Designing a nanobody against a Bacteroidales Bro-N domain-containing protein

Target, a Bro-N domain-containing protein or one domain of it: MERHIITLDEHGVLHVPEVSGTAVWMNEPELMELFGVVAPTLRAAIKGVYKSGILNPGETERRVRQPDGYGTDVLYGLPMVIALAFRLHTYGAKRLREQVIGKFTCHGGRNTARLFIFPVSPHWQMVRN

Starting nanobody, numbered sequentially: QVQLVESGGALVQPGGSLRLSCAASGFTVSTALMSWYRQAPGKEREWVAAIMRFEGETSYEDSVKGRFTISRDDARNTVYLQMNSLKPEDTAVYYCARFRATRYGGRDYWGQGTQVTVSS

A model of the two together, with the target as the first chain:
Amino acid sequence: MERHIITLDEHGVLHVPEVSGTAVWMNEPELMELFGVVAPTLRAAIKGVYKSGILNPGETERRVRQPDGYGTDVLYGLPMVIALAFRLHTYGAKRLREQVIGKFTCHGGRNTARLFIFPVSPHWQMVRN
Amino acid sequence: QVQLVESGGALVQPGGSLRLSCAASGFTVSTALMSWYRQAPGKEREWVAAIMRFEGETSYEDSVKGRFTISRDDARNTVYLQMNSLKPEDTAVYYCARFRATRYGGRDYWGQGTQVTVSS
Repeated sequence: MERHIITLDEHGVLHVPEVSGTAVWMNEPELMELFGVVAPTLRAAIKGVYKSGILNPGETERRVRQPDGYGTDVLYGLPMVIALAFRLHTYGAKRLREQVIGKFTCHGGRNTARLFIFPVSPHWQMVRN
Repeated sequence: QVQLVESGGALVQPGGSLRLSCAASGFTVSTALMSWYRQAPGKEREWVAAIMRFEGETSYEDSVKGRFTISRDDARNTVYLQMNSLKPEDTAVYYCARFRATRYGGRDYWGQGTQVTVSS
């Protein structure tokens, strides 16, 4: 399956591919590295997303065959990746939240962030979340 | 060229304390998910503790919570495991590990390990 992933590099820079969000699919190890969490923490967060009812496995998971032909990987779509960013309290999660918020509040790259400061603040760094 | 060198393992009595060090080269420890694992004779290697990328939140296996503390010193590019209230069950070779994701799964890079022996 051809797929794209979000990564956090050695310099702390988030890399979001310039593709349709429907092309983003990430396996458990890739999510662990992006968010900087161990597998039990990640799995608990995924369970929490499903328990909240905001997403369900049928709409957010895909199964693909491993290269050796003897197993399957579970891939998680962009909705789950974003949901995890808002549940986890890590550097990678914070960077992804900032990217999502920026995308939602940016209209043509203008200084419109000042107009939306109070409902969706470009000052999120100043509130010391 | 990634290298992890564990040190500080010793023979200690039950109830004693020991600090392990993991000197890293070829990468920056603060940018990686770093873990300690241990392997007792005749047993599988088991995860002990982890320190998260960048902000350094920690996580522990239940049997070591409250007794072990993982930390790092970014200036020395070194990860530590402070072990207090040691028990004979903590006897093992301790390994420092760096986690990497691949397209097909996860991979840990390991050091050579350092022996901790807890006995009277």

All structures and outcomes here are computed predictions, untested by experiment.

1. Problem: Binder Thr102 and Arg103 hydrogen-bond through their backbones to target Asn27, and Arg103 also engages target Met1 and Arg3. Is Thr102Asn with Arg103Tyr predicted to be better, worse or tied? Solution: Far worse, so the starting design remains the parent. The variant has no reliable placement, perhaps because this stretch of CDR3 loses its backbone contacts.

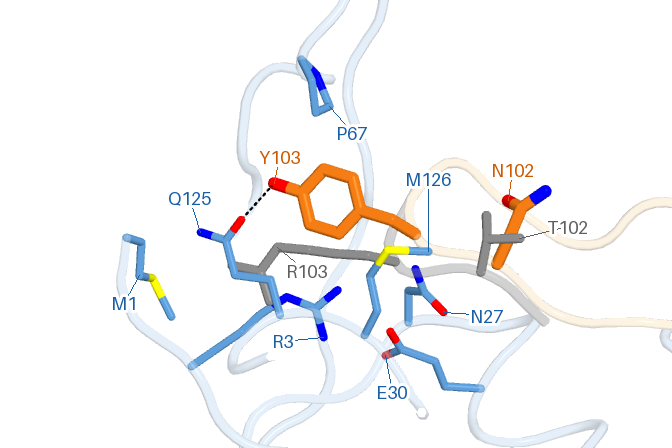
Arg103Tyr and Thr102Asn near target Met1, Arg3 and Asn27, with old side chains gray, new ones orange and target residues blue. Each close-up shows one of several predicted models, with close polar atoms joined by dashes; the text goes by what most predictions agree on, which may be fewer bonds.

2. Problem: Binder Leu33 in CDR1 grazes target Gly36, Val37 and Val38, while binder Arg103 lies near the like-charged target Arg3. Does Leu33Asp with Arg103Glu retain, exceed or fall short of the parent's predicted binding? Solution: It falls far short, with no dependable pose. Reversing the charge looks attractive, but placing aspartate beside the target's valines may cost more than it repays.

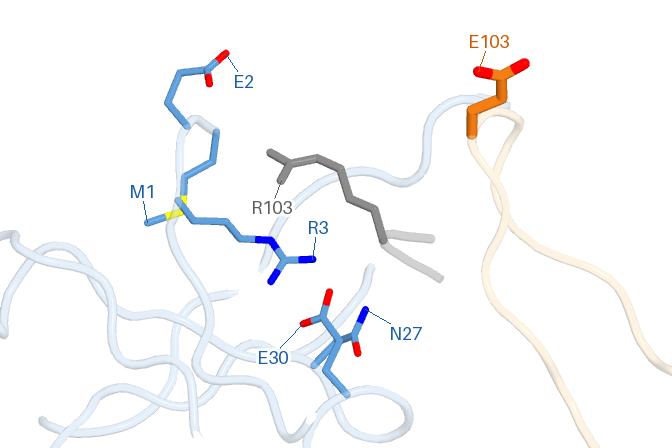
Arg103Glu, laid onto the parent's pose, near target Arg3, Asn27 and Glu30.

3. Problem: Binder Ser59 in CDR2 brushes target Val38, and binder Arg100 in CDR3 just reaches target Glu33. Is predicted binding lower or higher after Ser59Glu and Arg100Lys? Solution: Higher, and both replacements carry forward. Lys100 forms a salt bridge with target Glu33, while Glu59 only skims target Thr41. The charge pairing plausibly helps, though neither replacement is tested alone.

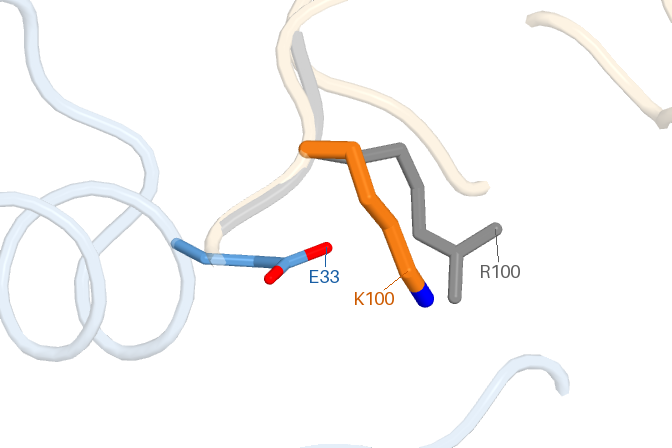
Arg100Lys beside target Glu33.

4. Problem: Binder Phe54 in CDR2 rests against target Leu8, Glu10, Gly12 and Tyr91, and binder Tyr104 in CDR3 against target Pro67. Which way does predicted affinity move with Phe54Ser and Tyr104Ile? Solution: Sharply downward. No convincing complex emerges. Both aromatic rings are gone, and serine is probably too small and polar to cover the target's Leu8 and Tyr91.

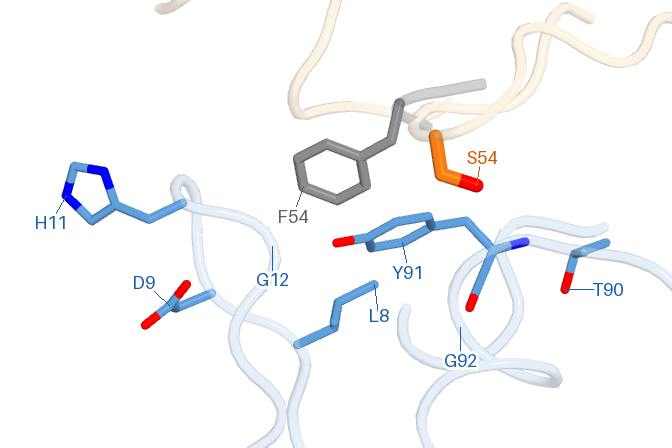
Phe54Ser, laid onto the parent's pose, near target Leu8, Gly12 and Tyr91.

5. Problem: Next to Phe54 and its largely nonpolar contacts, binder Arg53 hydrogen-bonds to the backbone of target Leu8 and Glu33. Is Arg53Asn with Phe54Leu predicted to be better, worse or tied? Solution: Worse. Leu54 still meets target Leu8 and Tyr91, and binder Glu59 gains a hydrogen bond to target Thr41, but Asn53 hardly reaches target Glu33. Asparagine seems too short to replace arginine's bonds.

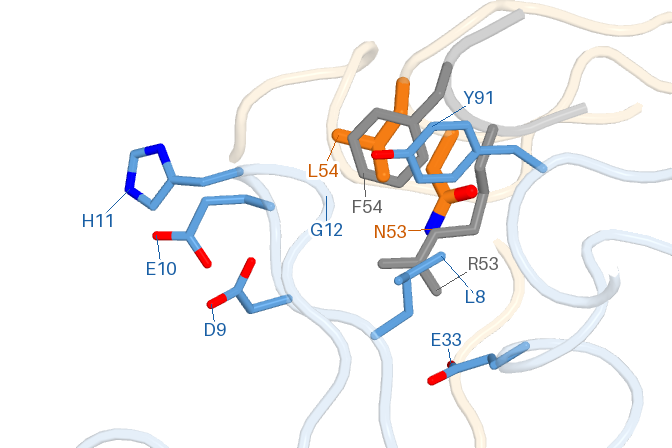
Arg53Asn and Phe54Leu near target Leu8, Glu33 and Tyr91.

6. Problem: Binder Leu33 lightly contacts target Met32 and Gly36 through Val38, while binder Asp108 in CDR3 has no lasting contact. Does Leu33Tyr with Asp108Tyr retain, exceed or fall short of the parent's predicted binding? Solution: It exceeds it and becomes the parent. Tyr33 lies against target Met32, Val37 and Val38 and hydrogen-bonds to the valines' backbone. Binder Glu59 gains hydrogen bonds to target Val38 and Thr41, although Lys100 loses its salt bridge and Arg53 its packing against target Gly36. Tyr108 makes no steady contact, so the ring and hydroxyl of Tyr33 are the likelier, though unproven, explanation.

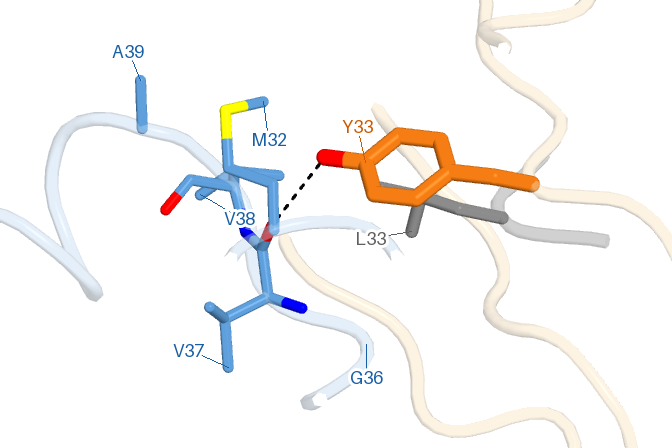
Leu33Tyr near target Met32, Val37 and Val38.

7. Problem: In CDR3, binder Phe99 covers target Pro29 and Met32, and binder Arg103 hydrogen-bonds to target Arg3 and Asn27. Is predicted binding lower or higher after Phe99Leu and Arg103His? Solution: Much lower, and the binder cannot be placed reliably. Leucine may cover the target helix less well than a ring, or histidine may unsettle the loop.

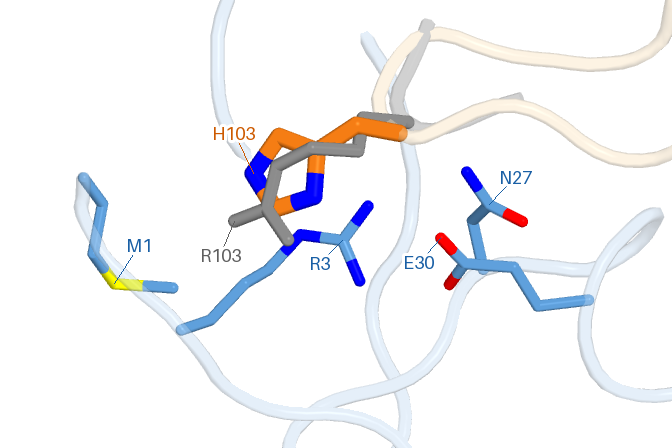
Arg103His near target Arg3 and Asn27.

8. Problem: Binder Tyr33 engages target Met32, Val37 and Val38, and binder Tyr104 leans on target Pro67. Which way does modelled affinity move with Tyr33Ser and Tyr104Arg? Solution: Steeply downward. Ser33 keeps no stable contact, and Arg104 merely brushes target Gln66. A hydroxyl apparently achieves little at binder position 33 without the ring that carries it to the target.

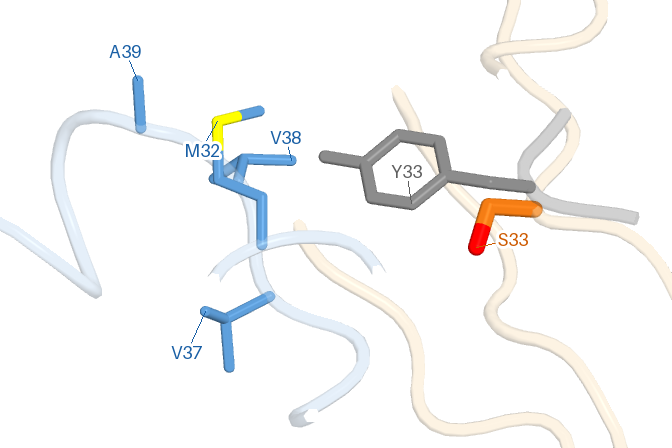
Tyr33Ser near target Met32, Val37 and Val38.

9. Problem: Binder Glu59 hydrogen-bonds to target Val38 and Thr41, and binder Arg103 to target Asn27 and the like-charged Arg3. Is Glu59Ser with Arg103Glu predicted to be better, worse or tied? Solution: Better, and both carry forward. The pose shifts: Ser59 rests on target Val38, and Glu103 has no persistent contact. Binder Tyr33 trades its packing on the target valines and its bond to Val37 for contact with target Glu33, while binder Met52 gains target Met32 and Val38. Relief of charge repulsion may contribute. Arg103Glu also appears in step 2, so that loss probably reflects Leu33Asp or the different parent.

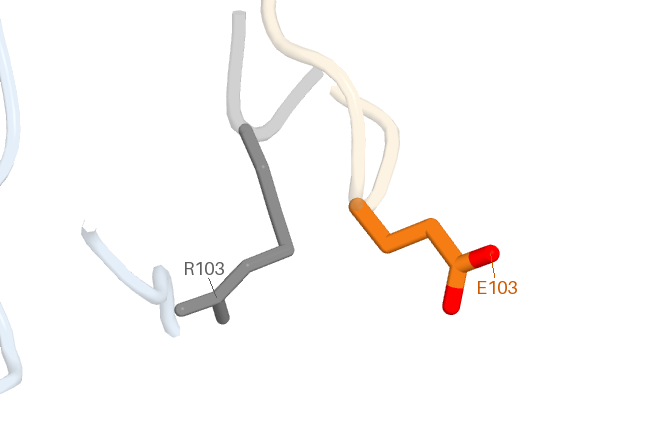
Arg103Glu, with the earlier binder laid onto the new pose and no target residue close enough to draw.

10. Problem: Binder Glu55 in CDR2 touches target Thr90 and hydrogen-bonds to the backbone of target Tyr91, while binder Lys100 grazes target Glu33. Does Glu55Gln with Lys100Asn retain, exceed or fall short of the parent's predicted binding? Solution: It falls far short, without a credible pose. Neutral glutamine may accept the backbone hydrogen bond less strongly, and asparagine gives up a positive charge near an acidic target residue.

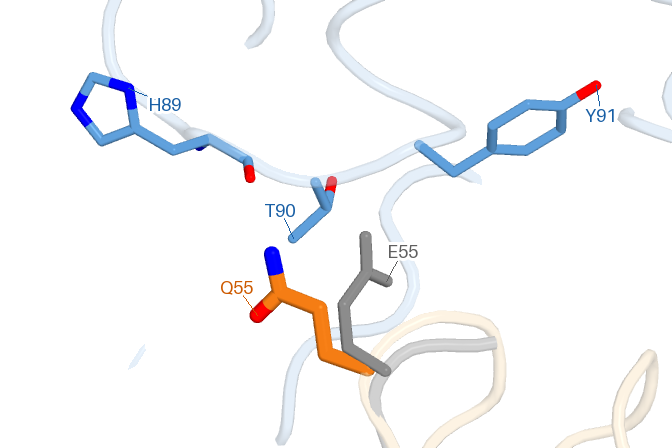
Glu55Gln, laid onto the parent's pose, near target His89, Thr90 and Tyr91.

11. Problem: Binder Tyr33 now sits against target Met32 and Glu33, the latter also skimmed by binder Lys100. Is computed binding lower or higher after Tyr33Ile and Lys100Arg? Solution: Far lower, with placement uncertain. The starting design accommodates Arg100, so suspicion falls on swapping a flat ring for a shorter, branched side chain.

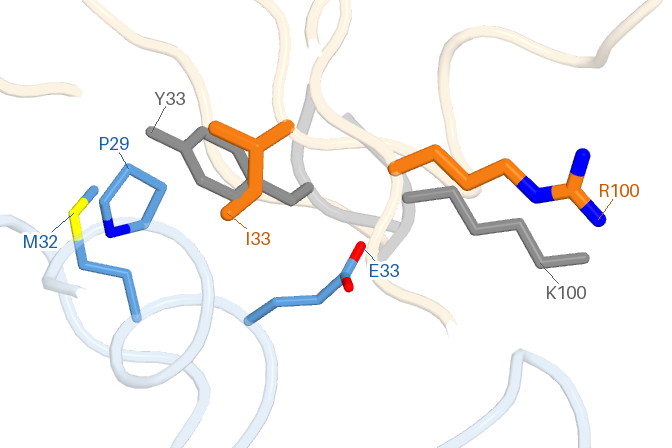
Tyr33Ile and Lys100Arg near target Pro29, Met32 and Glu33.

12. Problem: Binder Met52 in CDR2 nestles against target Met32 and Gly36 through Val38. Binder Ala101 in CDR3 touches target Glu30 and bonds through its backbone to target Glu33. Which way does predicted affinity move with Met52Gln and Ala101Glu? Solution: Far downward, leaving no trustworthy complex. Glutamine brings polarity to a nonpolar patch, and glutamate brings negative charge to an acidic one; either could be responsible.

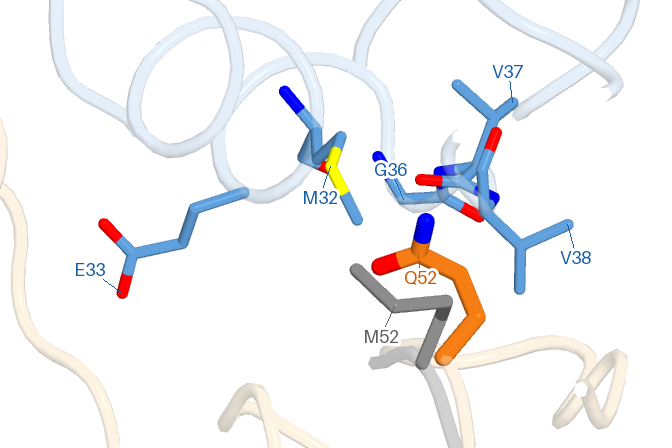
Met52Gln, laid onto the parent's pose, near target Met32, Val37 and Val38.

13. Problem: Binder Met52 covers that same nonpolar patch, and binder Lys100 just reaches target Glu33. Is Met52Asn with Lys100Ala predicted to be better, worse or tied? Solution: Far worse, with no settled pose. Ala101 is intact this time, which strengthens the case against a polar amide at 52, although losing lysine's charge may also matter.

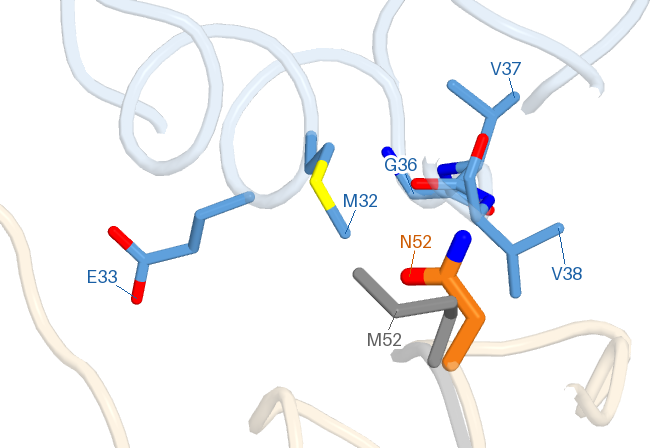
Met52Asn, laid onto the parent's pose, near target Met32, Gly36 and Val37.

14. Problem: Binder Phe54 contacts target Leu8 and Tyr91, and binder Ala101 sits by target Glu30 and Glu33. Does Phe54Met with Ala101His retain, exceed or fall short of the parent's modelled binding? Solution: It falls far short, and its position is unresolved. Methionine stays nonpolar, like the leucine that keeps contact in step 5, so crowding by histidine is a plausible cause.

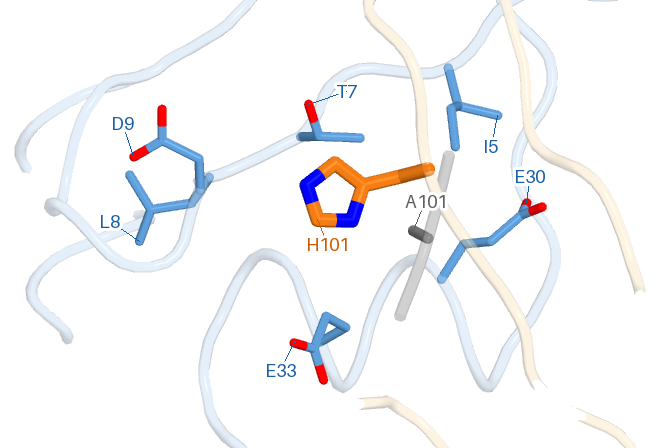
Ala101His near target Ile5, Glu30 and Glu33.

15. Problem: Binder Tyr33 and Ala101 both meet the target helix bearing Glu30, Met32 and Glu33. Is predicted binding lower or higher after Tyr33Asn and Ala101Ile? Solution: Much lower, with no clear docking arrangement. Asparagine lacks the ring's broad surface, and bulky isoleucine may push the binder backbone away from target Glu33.

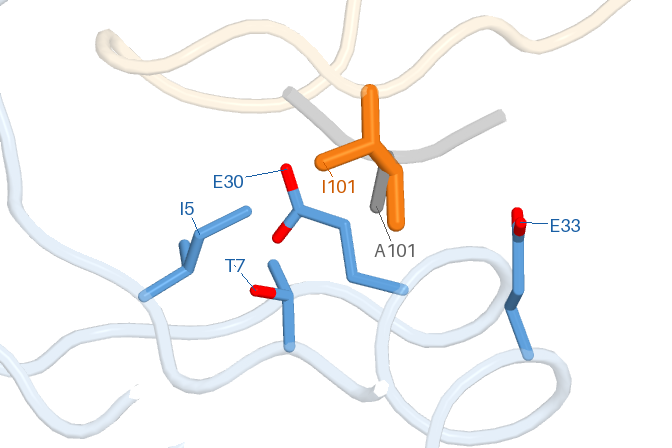
Ala101Ile near target Ile5, Thr7, Glu30 and Glu33.

16. Problem: In CDR2, binder Glu55 hydrogen-bonds to target Tyr91, and binder Glu57 to target Thr41 and the backbone of target Val38. Which way does expected affinity move with Glu55Met and Glu57Ile? Solution: Sharply downward. No reliable pose remains, probably because nonpolar side chains cannot replace the carboxylates' hydrogen bonds.

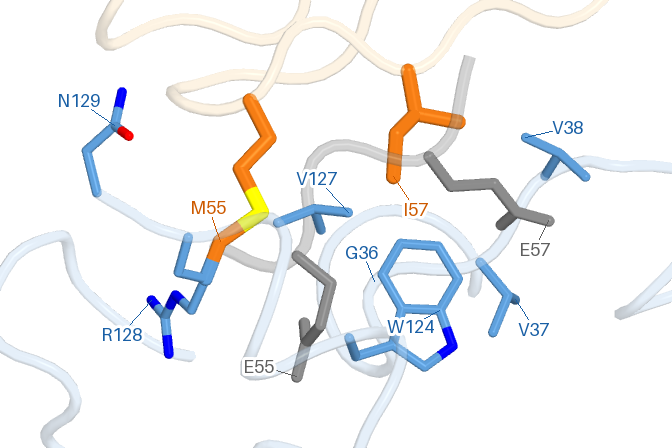
Glu57Ile and Glu55Met, with target Gly36, Val37 and Val38.

The best design comes from step 9. It carries Leu33Tyr, Arg100Lys, Arg103Glu and Asp108Tyr, with position 59 back to serine. It is predicted to be far better than the start, and its interface is modelled with confidence.

Final nanobody: QVQLVESGGALVQPGGSLRLSCAASGFTVSTAYMSWYRQAPGKEREWVAAIMRFEGETSYEDSVKGRFTISRDDARNTVYLQMNSLKPEDTAVYYCARFKATEYGGRYYWGQGTQVTVSS

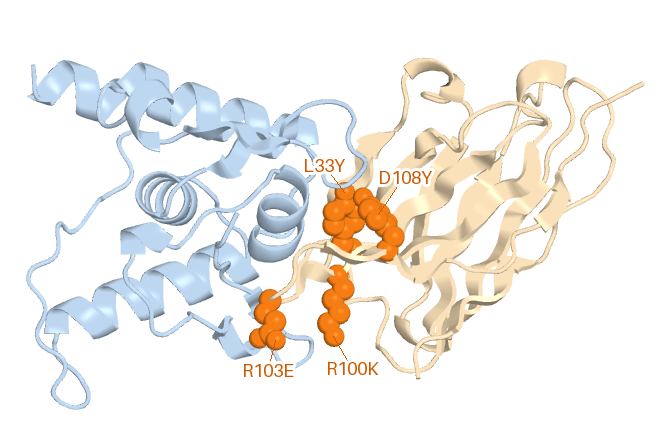
The final complex, with the target pale blue, the binder pale orange and side chains that differ from the start as orange spheres.

What does this target want? The predictions favor tyrosine at binder position 33 and methionine at 52 around target Met32, with phenylalanine at 54 against target Leu8 and Tyr91 and at 99 against target Pro29. They favor CDR2 side chains that hydrogen-bond to the target backbone: a long arginine at 53 and glutamates at 55 and 57. Near the target's acidic Glu30 and Glu33, they favor a small alanine at binder position 101 and possibly lysine at 100. Binder Arg103 is dispensable in the shifted pose, and the contacts show no role for Tyr108.

Because every replacement comes paired with another, the warnings are inferences: avoid removing the ring at binder position 33, making 52 or 54 polar, shortening 53, enlarging 101, or taking the carboxylates from 55 and 57.